Engineer: The target is a ryanodine receptor Ryr domain-containing protein.

Target sequence: MATGATAEAFASPLELSIARVAHEVNKAYCESIGDMTQTNWEDAPQWQRDSAVKGVQLHLRDPNLGVSASHDAWMREKLDTGWTYGPLKDPVKKEHPCIVPYADLPAEQKAKDFIFRGVVHAIAREQAR

Starting minibinder: NVIKRFEKFFRAIIELFKETGASPEDTFEFVKDLLEVLKNFGGDEVEELEKRFKKLLKEIFKI

Predicted starting complex, target first:
Amino acid sequence: MATGATAEAFASPLELSIARVAHEVNKAYCESIGDMTQTNWEDAPQWQRDSAVKGVQLHLRDPNLGVSASHDAWMREKLDTGWTYGPLKDPVKKEHPCIVPYADLPAEQKAKDFIFRGVVHAIAREQAR
Amino acid sequence: NVIKRFEKFFRAIIELFKETGASPEDTFEFVKDLLEVLKNFGGDEVEELEKRFKKLLKEIFKI
Repeated sequence: MATGATAEAFASPLELSIARVAHEVNKAYCESIGDMTQTNWEDAPQWQRDSAVKGVQLHLRDPNLGVSASHDAWMREKLDTGWTYGPLKDPVKKEHPCIVPYADLPAEQKAKDFIFRGVVHAIAREQAR
Repeated sequence: NVIKRFEKFFRAIIELFKETGASPEDTFEFVKDLLEVLKNFGGDEVEELEKRFKKLLKEIFKI
């Protein structure tokens, strides 16, 4: 079933390759700290694949963005659509524990942002020539 | 222990980067920077992890 409006559907082959690698490296990191809940790229839900593609595009478009760029963009969208901080994720109440300034995120979440940005730049640099 | 937990992670990084055509040098620099970030978040044994990563990197790239 094809949908014509997803970020994944319009991504370039390079963007898709980077997004897949970033996802799989994040999965391996999660497993190294005991979190076995991530799926491989092919089994990831559409929203997660789209999010990865959008994050790749963000860092490719503006290579000077820091490690907090994806979090800051995600949080702005959540705040703009009525979400607030809550200690547990609750889509009914629109509460999320990561709606905090980047500096206040748990260390394991900050590591994920570093990993994502690092993968994008490492692979983009290799592919540029 | 921490070395064993990260061995699978290191292997995944190296295999994925090699698949995309990344050089061993760029792969090493990525993990070196990552280990520095993890040290700042309370990671121990960073020097041993770096040595283990270098060994695994050479093995997989066959250098």

Analyst: All structures and binding outcomes here are computed predictions, not measurements.

Engineer: Would the F9Y+L38I mutant hurt the binder's grip on the target?

Analyst: Yes, predicted binding is far weaker, so the starting design remains our template. Binder Phe9, on helix 1, rests against target Ala28, Tyr29 and Ser32, while binder Leu38, on helix 2, grazes target Tyr29 and Ala111. The mutant cannot be placed reliably. Burying tyrosine's hydroxyl may be costly, but neither change is isolated.

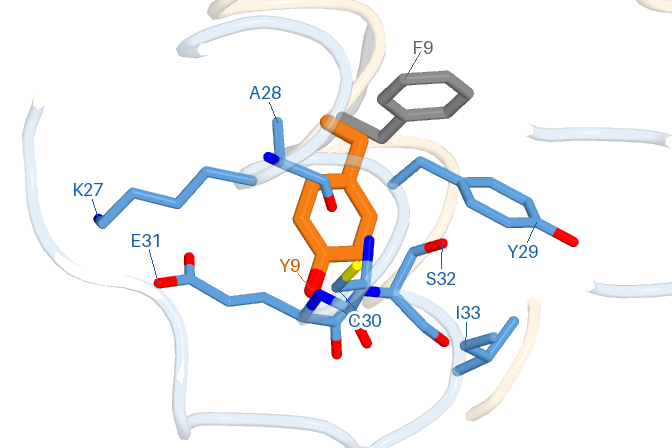
F9Y laid onto the template's pose near target Ala28, Tyr29 and Ser32, with the old side chain gray, the new one orange and target residues blue. Dashes in these pictures mark polar contacts in a single prediction; the description keeps to bonds found in a majority of the models.

Engineer: Is F17I+D26N harmful or helpful?

Analyst: Very harmful, by prediction, with no dependable bound structure. In the template, Phe17 on helix 1 meets target Val119 and Ala122, and Asp26 on helix 2 forms a salt bridge with target Arg125. Isoleucine has less reach and asparagine has no charge, so either could contribute.

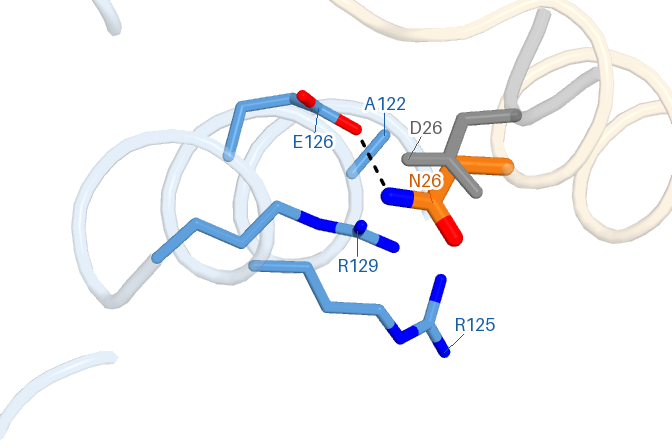
D26N beside target Arg125, Glu126 and Arg129.

Engineer: What consequence does F9W+F41L have for binding?

Analyst: Predicted binding becomes much weaker, so neither change is carried forward. Tryptophan may be too bulky where binder Phe9 meets target Ala28, Tyr29 and Ser32. Leucine removes the ring of binder Phe41, on helix 2, which lies against target Ala107 and Ala111. With no trustworthy placement of the mutant, the cause stays open.

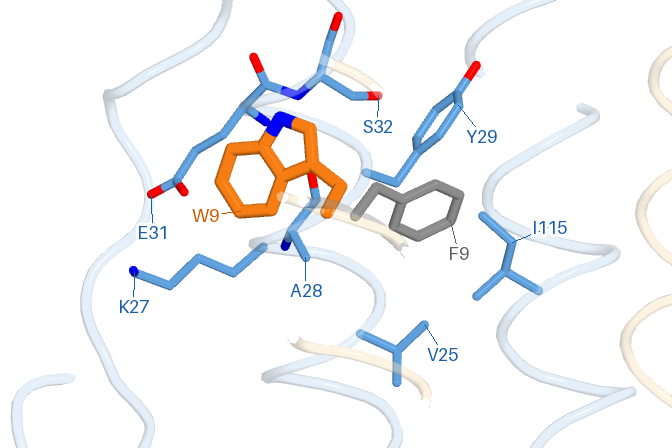
F9W laid onto the template's pose near target Ala28, Tyr29 and Ser32.

Engineer: Would A22V help or hurt the interaction?

Analyst: It is predicted to help greatly, and this mutant becomes the template. Ala22, in the binder's loop after helix 1, only brushes target Glu126. Valine settles against target Ala122 and Ile123, and binder Leu38 makes fuller contact with target Tyr29. The extra methyl groups probably cover a nonpolar patch that alanine leaves open.

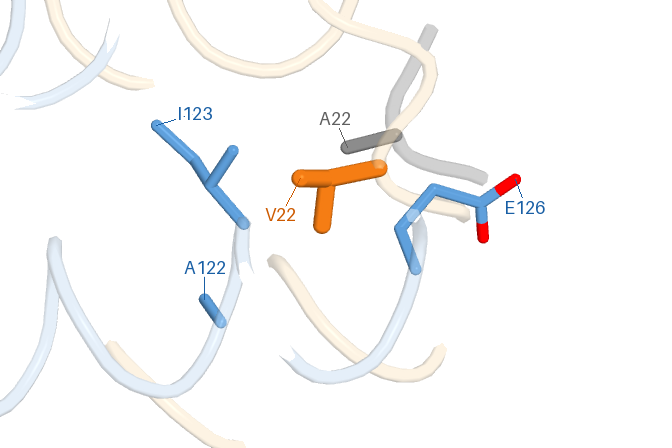
A22V beside target Ala122, Ile123 and Glu126.

Engineer: On that template, is F9L likely to strengthen binding?

Analyst: No, it is predicted to be neutral, and the template stays. Leucine still reaches target Ala28, Tyr29 and Ser32, suggesting that a nonpolar side chain can serve here without a ring. Elsewhere, binder Ile13 picks up target Val25, while binder Asp26 loses its salt bridge to target Arg125.

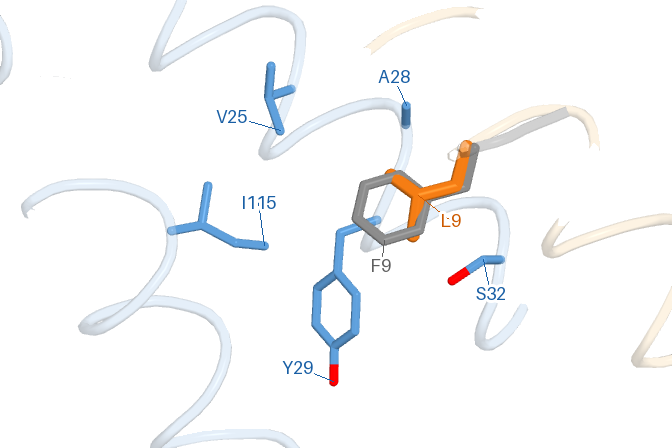
F9L beside target Ala28, Tyr29 and Ser32.

Engineer: Would F9Q hurt the binder's grip?

Analyst: Yes, it is expected to weaken binding greatly. Glutamine touches target Ala28, Glu31 and Ser32 but loses Tyr29, and the salt bridge from binder Glu19 to target Arg20 disappears. Since the similarly sized leucine is tolerated, the likely problem is a polar amide on a largely nonpolar surface.

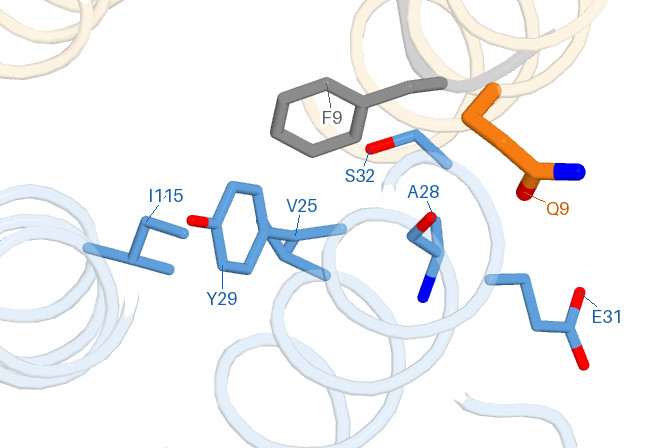
F9Q beside target Ala28, Tyr29, Glu31 and Ser32.

Engineer: Is F9A+F41G harmful or helpful?

Analyst: Harmful, according to the prediction. Binder Ala9 reaches only target Ala28, giving up Tyr29 and Ser32. Binder Phe41 has no lasting contact in this template, and glycine merely skims target Ala107, though it could loosen helix 2. Both lost packing and added flexibility are plausible costs.

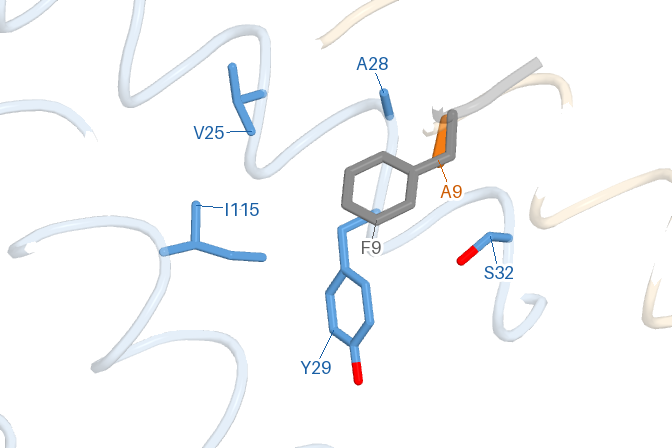
F9A beside target Ala28, Tyr29 and Ser32.

Engineer: What does R5Q+T20W do to binding?

Analyst: Modelled binding becomes far weaker. Both changes are on the binder's helix 1, where Gln5 keeps arginine's contact with target Ser32. Binder Thr20 sits against target Ile123, and tryptophan spreads onto target Ser17, Val21 and Gln127 too. Yet binder Phe9, Phe17 and Glu19 lose target Ser32, Val21 and Arg20, respectively. The large ring may be nudging the helix out of place.

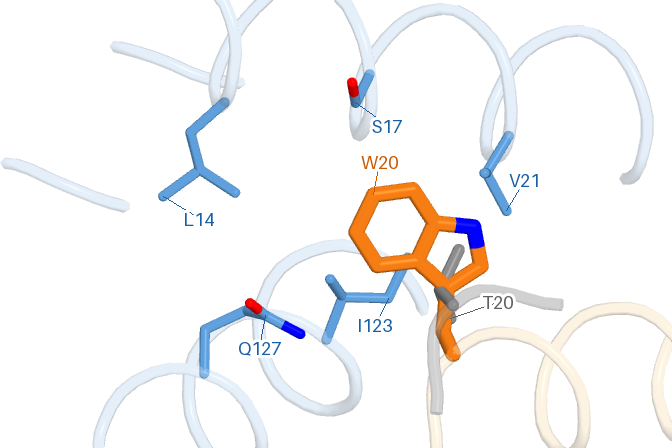
T20W among target Ser17, Val21, Ile123 and Gln127.

Engineer: Would G21Q help or hurt the interaction?

Analyst: Neither, really, in the prediction. This binder loop position only grazes target Glu126 with either residue, so the added side chain seems to find little to hold. The template keeps glycine.

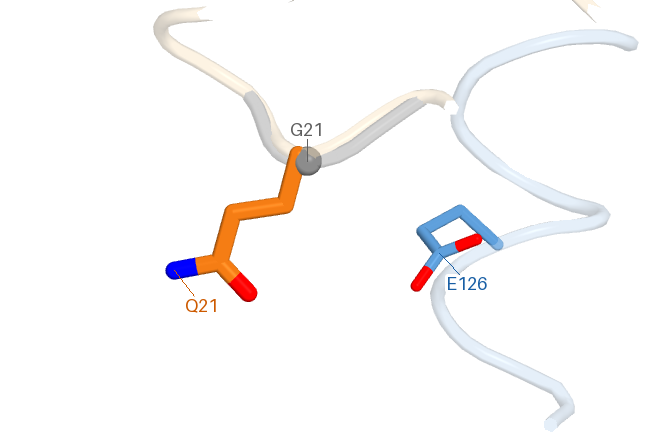
G21Q near target Glu126.

Engineer: Is N40S+G42L likely to strengthen binding?

Analyst: Yes, predicted binding improves, and both changes join A22V in the template. These helix 2 positions start without stable target contacts; afterward, Ser40 just brushes target Ala107 and Leu42 still has none. However, binder Phe6, Leu34 and Val37 gain target Ile33, Ala111 and Lys110, respectively, while binder Leu16 loses target Val25. Replacing glycine may steady the helix, but neither change can be credited alone.

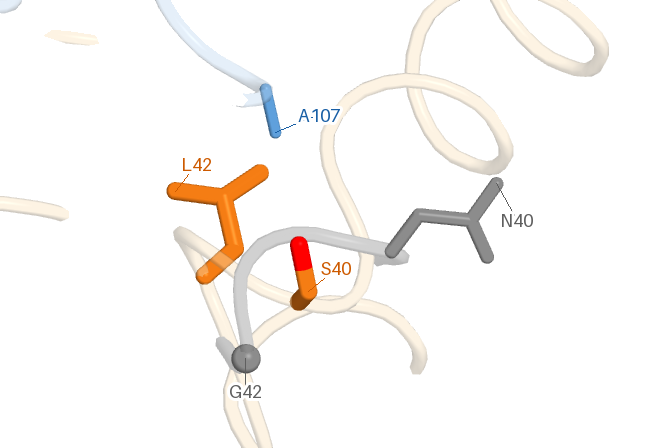
N40S+G42L with target Ala107.

Engineer: Would F9L hurt the grip of this new template?

Analyst: No, predicted binding holds steady. Leucine again covers target Ala28, Tyr29 and Ser32. Binder Ile13 gains target Val25 and binder Phe30 gains target Val119, without a net benefit, so the template keeps Phe9.

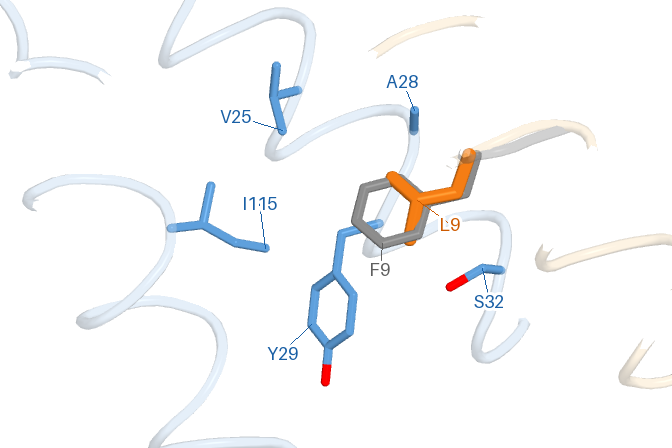
F9L among target Val25, Ala28, Tyr29 and Ser32.

Engineer: Is E36K harmful or helpful?

Analyst: Neither, by prediction, and it is not kept. This helix 2 position makes no persistent target contact as glutamate or lysine, which probably explains why reversing its charge matters so little.

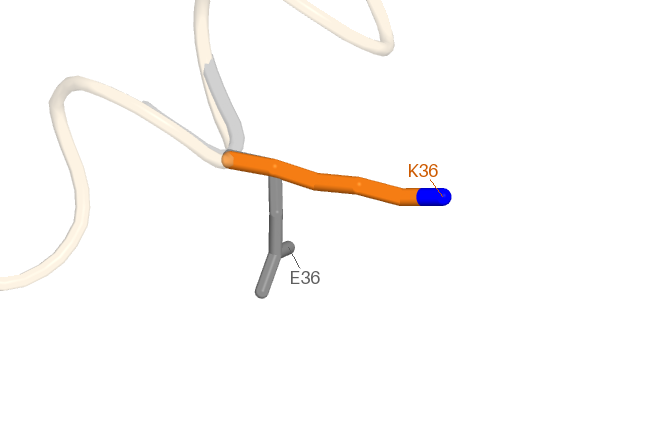
E36K, with no target residue close enough to draw.

Engineer: What consequence does E19R+F41V have?

Analyst: Computed binding becomes weaker. On helix 1, binder Glu19 pairs with target Arg20, and arginine removes that bridge while bringing a like charge. Binder Phe41 now lies against target Ile33 and Glu108, but valine keeps only Glu108. Binder Leu38 also loses target Tyr29. The lost charge pair, the reduced packing or both could be responsible.

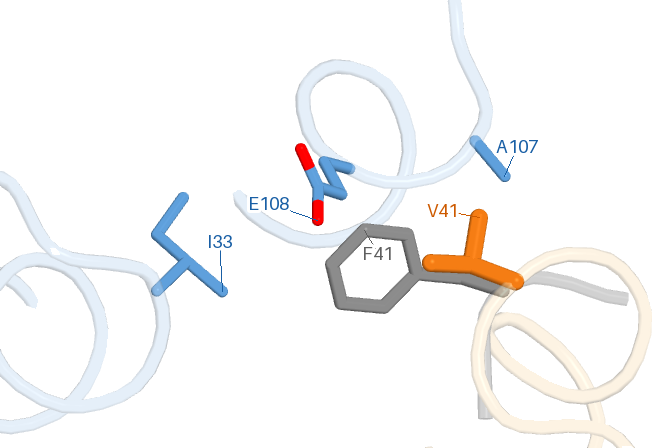
F41V beside target Ile33, Ala107 and Glu108.

Engineer: Would F9L+V46T help or hurt?

Analyst: Neither, as modelled, so the template stands. Binder Leu9 preserves the contacts with target Ala28, Tyr29 and Ser32. Position 46, on the binder's helix 3, has no regular partner on the target before or after, so its new hydroxyl probably has little bearing on the interface.

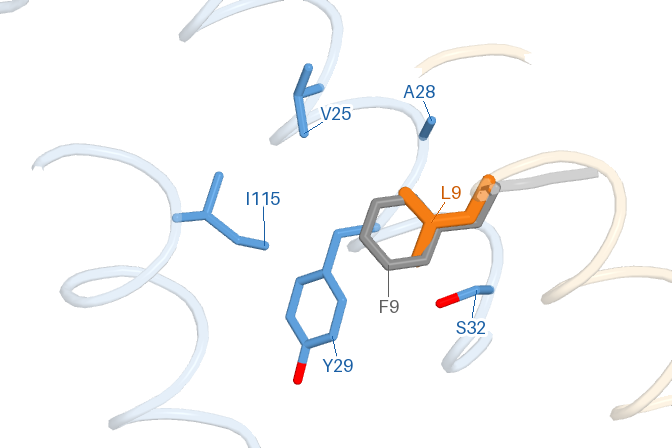
F9L near target Ala28, Tyr29, Ser32 and Ile115.

Engineer: Is R5T+F17V likely to strengthen binding?

Analyst: No, it is predicted to weaken it. Binder Thr5 retains the hydrogen bond to the backbone of target Ser32. Binder Val17, however, loses phenylalanine's hold on target Val21, Val119 and Ala122, and the salt bridge to target Arg20 goes too. The shorter side chain at 17 is the likelier cause, though it is not isolated.

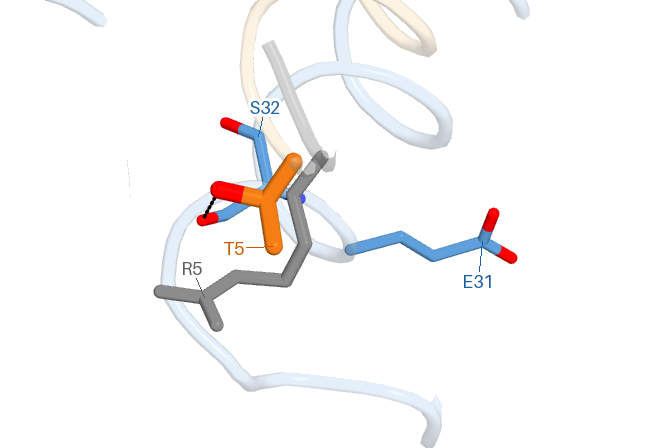
R5T beside target Glu31 and Ser32.

Engineer: Would A12V+T20S hurt the binder's grip?

Analyst: No, binding is expected to hold steady, and neither change is kept. On the binder's helix 1, Val12 makes fuller contact with target Ala28 than alanine does, and Ser20 still meets target Ile123. Binder Leu16 loses target Glu24 and binder Phe17 loses target Val21, so gains and losses may cancel.

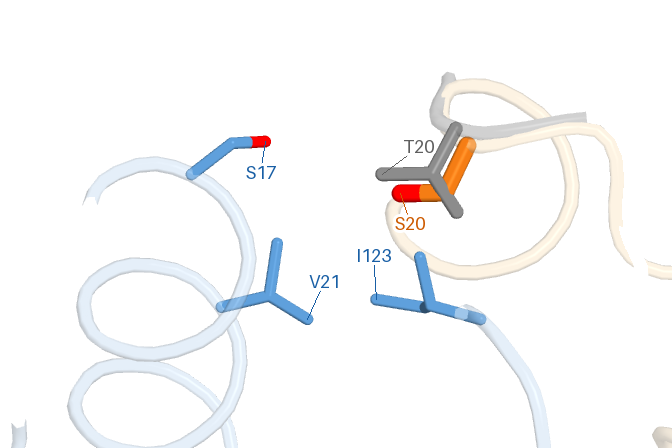
T20S near target Ser17, Val21 and Ile123.

Engineer: Is F6E harmful or helpful?

Analyst: Neither, in the prediction, leaving the template unchanged. Binder Phe6 on helix 1 leans on target Ser32 and Ile33, and glutamate gives up both. Those contacts may be dispensable, or offset as binder Leu16 gains target Val25 and binder Phe30 gains target Val119.

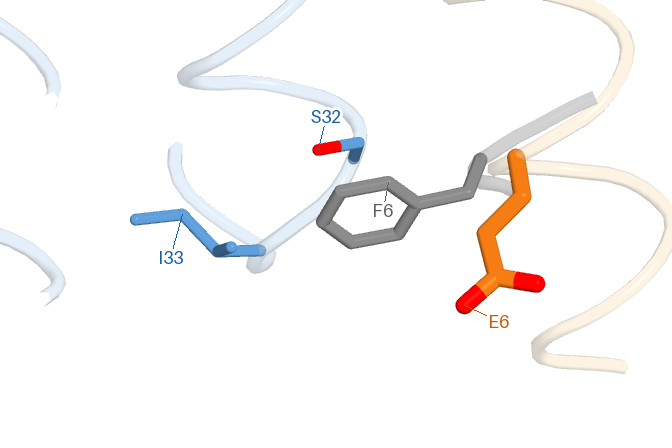
F6E near target Ser32 and Ile33.

Engineer: What does F17I+V22H do to binding?

Analyst: Predicted binding becomes far weaker, with no credible bound arrangement. In the template, Phe17 and Val22 together cover target Val21, Val119, Ala122 and Ile123. A shorter isoleucine and a larger, more polar histidine plausibly suit that nonpolar patch poorly, but their effects cannot be separated.

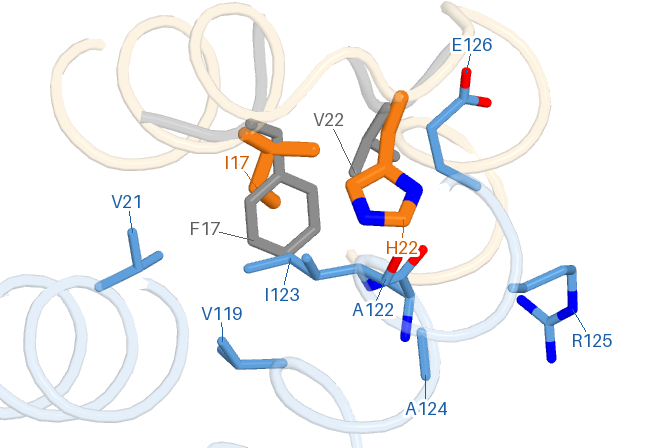
F17I+V22H laid onto the template's pose near target Val21, Val119, Ala122 and Ile123.

Engineer: Would T20S+D26S help or hurt the interaction?

Analyst: Neither, really, as computed. Binder Ser20 keeps threonine's contact with target Ile123. Binder Asp26 pairs with target Arg129 in this template, and serine drops that salt bridge, suggesting that it contributes little.

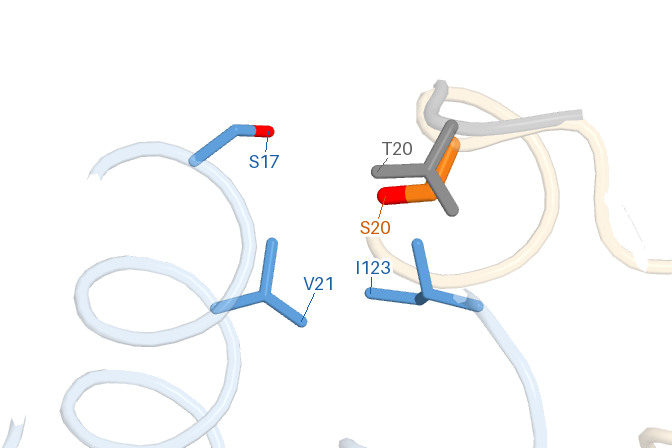
T20S beside target Ser17, Val21 and Ile123.

Engineer: Which design comes out best overall?

Analyst: The one carrying A22V+N40S+G42L, predicted to bind far better than the start, with a confidently modelled interface.

Its sequence: NVIKRFEKFFRAIIELFKETGVSPEDTFEFVKDLLEVLKSFLGDEVEELEKRFKKLLKEIFKI

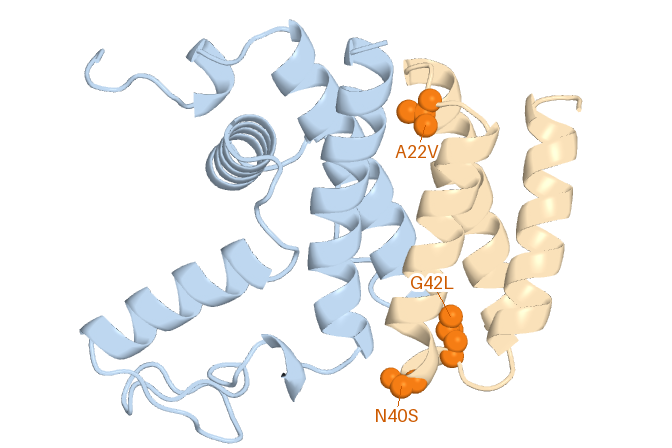
The whole final complex, with the target pale blue, the binder pale orange and the side chains changed by A22V+N40S+G42L as orange spheres.

Engineer: What does this target want from a binder?

Analyst: The predictions favor well-fitted nonpolar side chains at two patches. Binder position 9 takes phenylalanine or leucine against target Ala28, Tyr29 and Ser32. Binder Phe17 and Val22 cover target Val21, Val119, Ala122 and Ile123, with valine giving the clearest single gain. Binder Phe30, Asp33, Leu34 and Val37 also gather around target Phe114, though their alternatives are untested.

On the binder, the predictions also favor a small residue at 20 and Ser40 together with Leu42, and, less certainly, keeping Phe41 and the Glu19 that pairs with target Arg20. Binder positions 6, 21, 26, 36 and 46 appear tolerant. Glutamine at 9 is the clearest thing to avoid. From paired changes, the other suspects are tyrosine, tryptophan or alanine at 9, smaller residues at 17 or 41, arginine at 19, tryptophan at 20 and histidine at 22.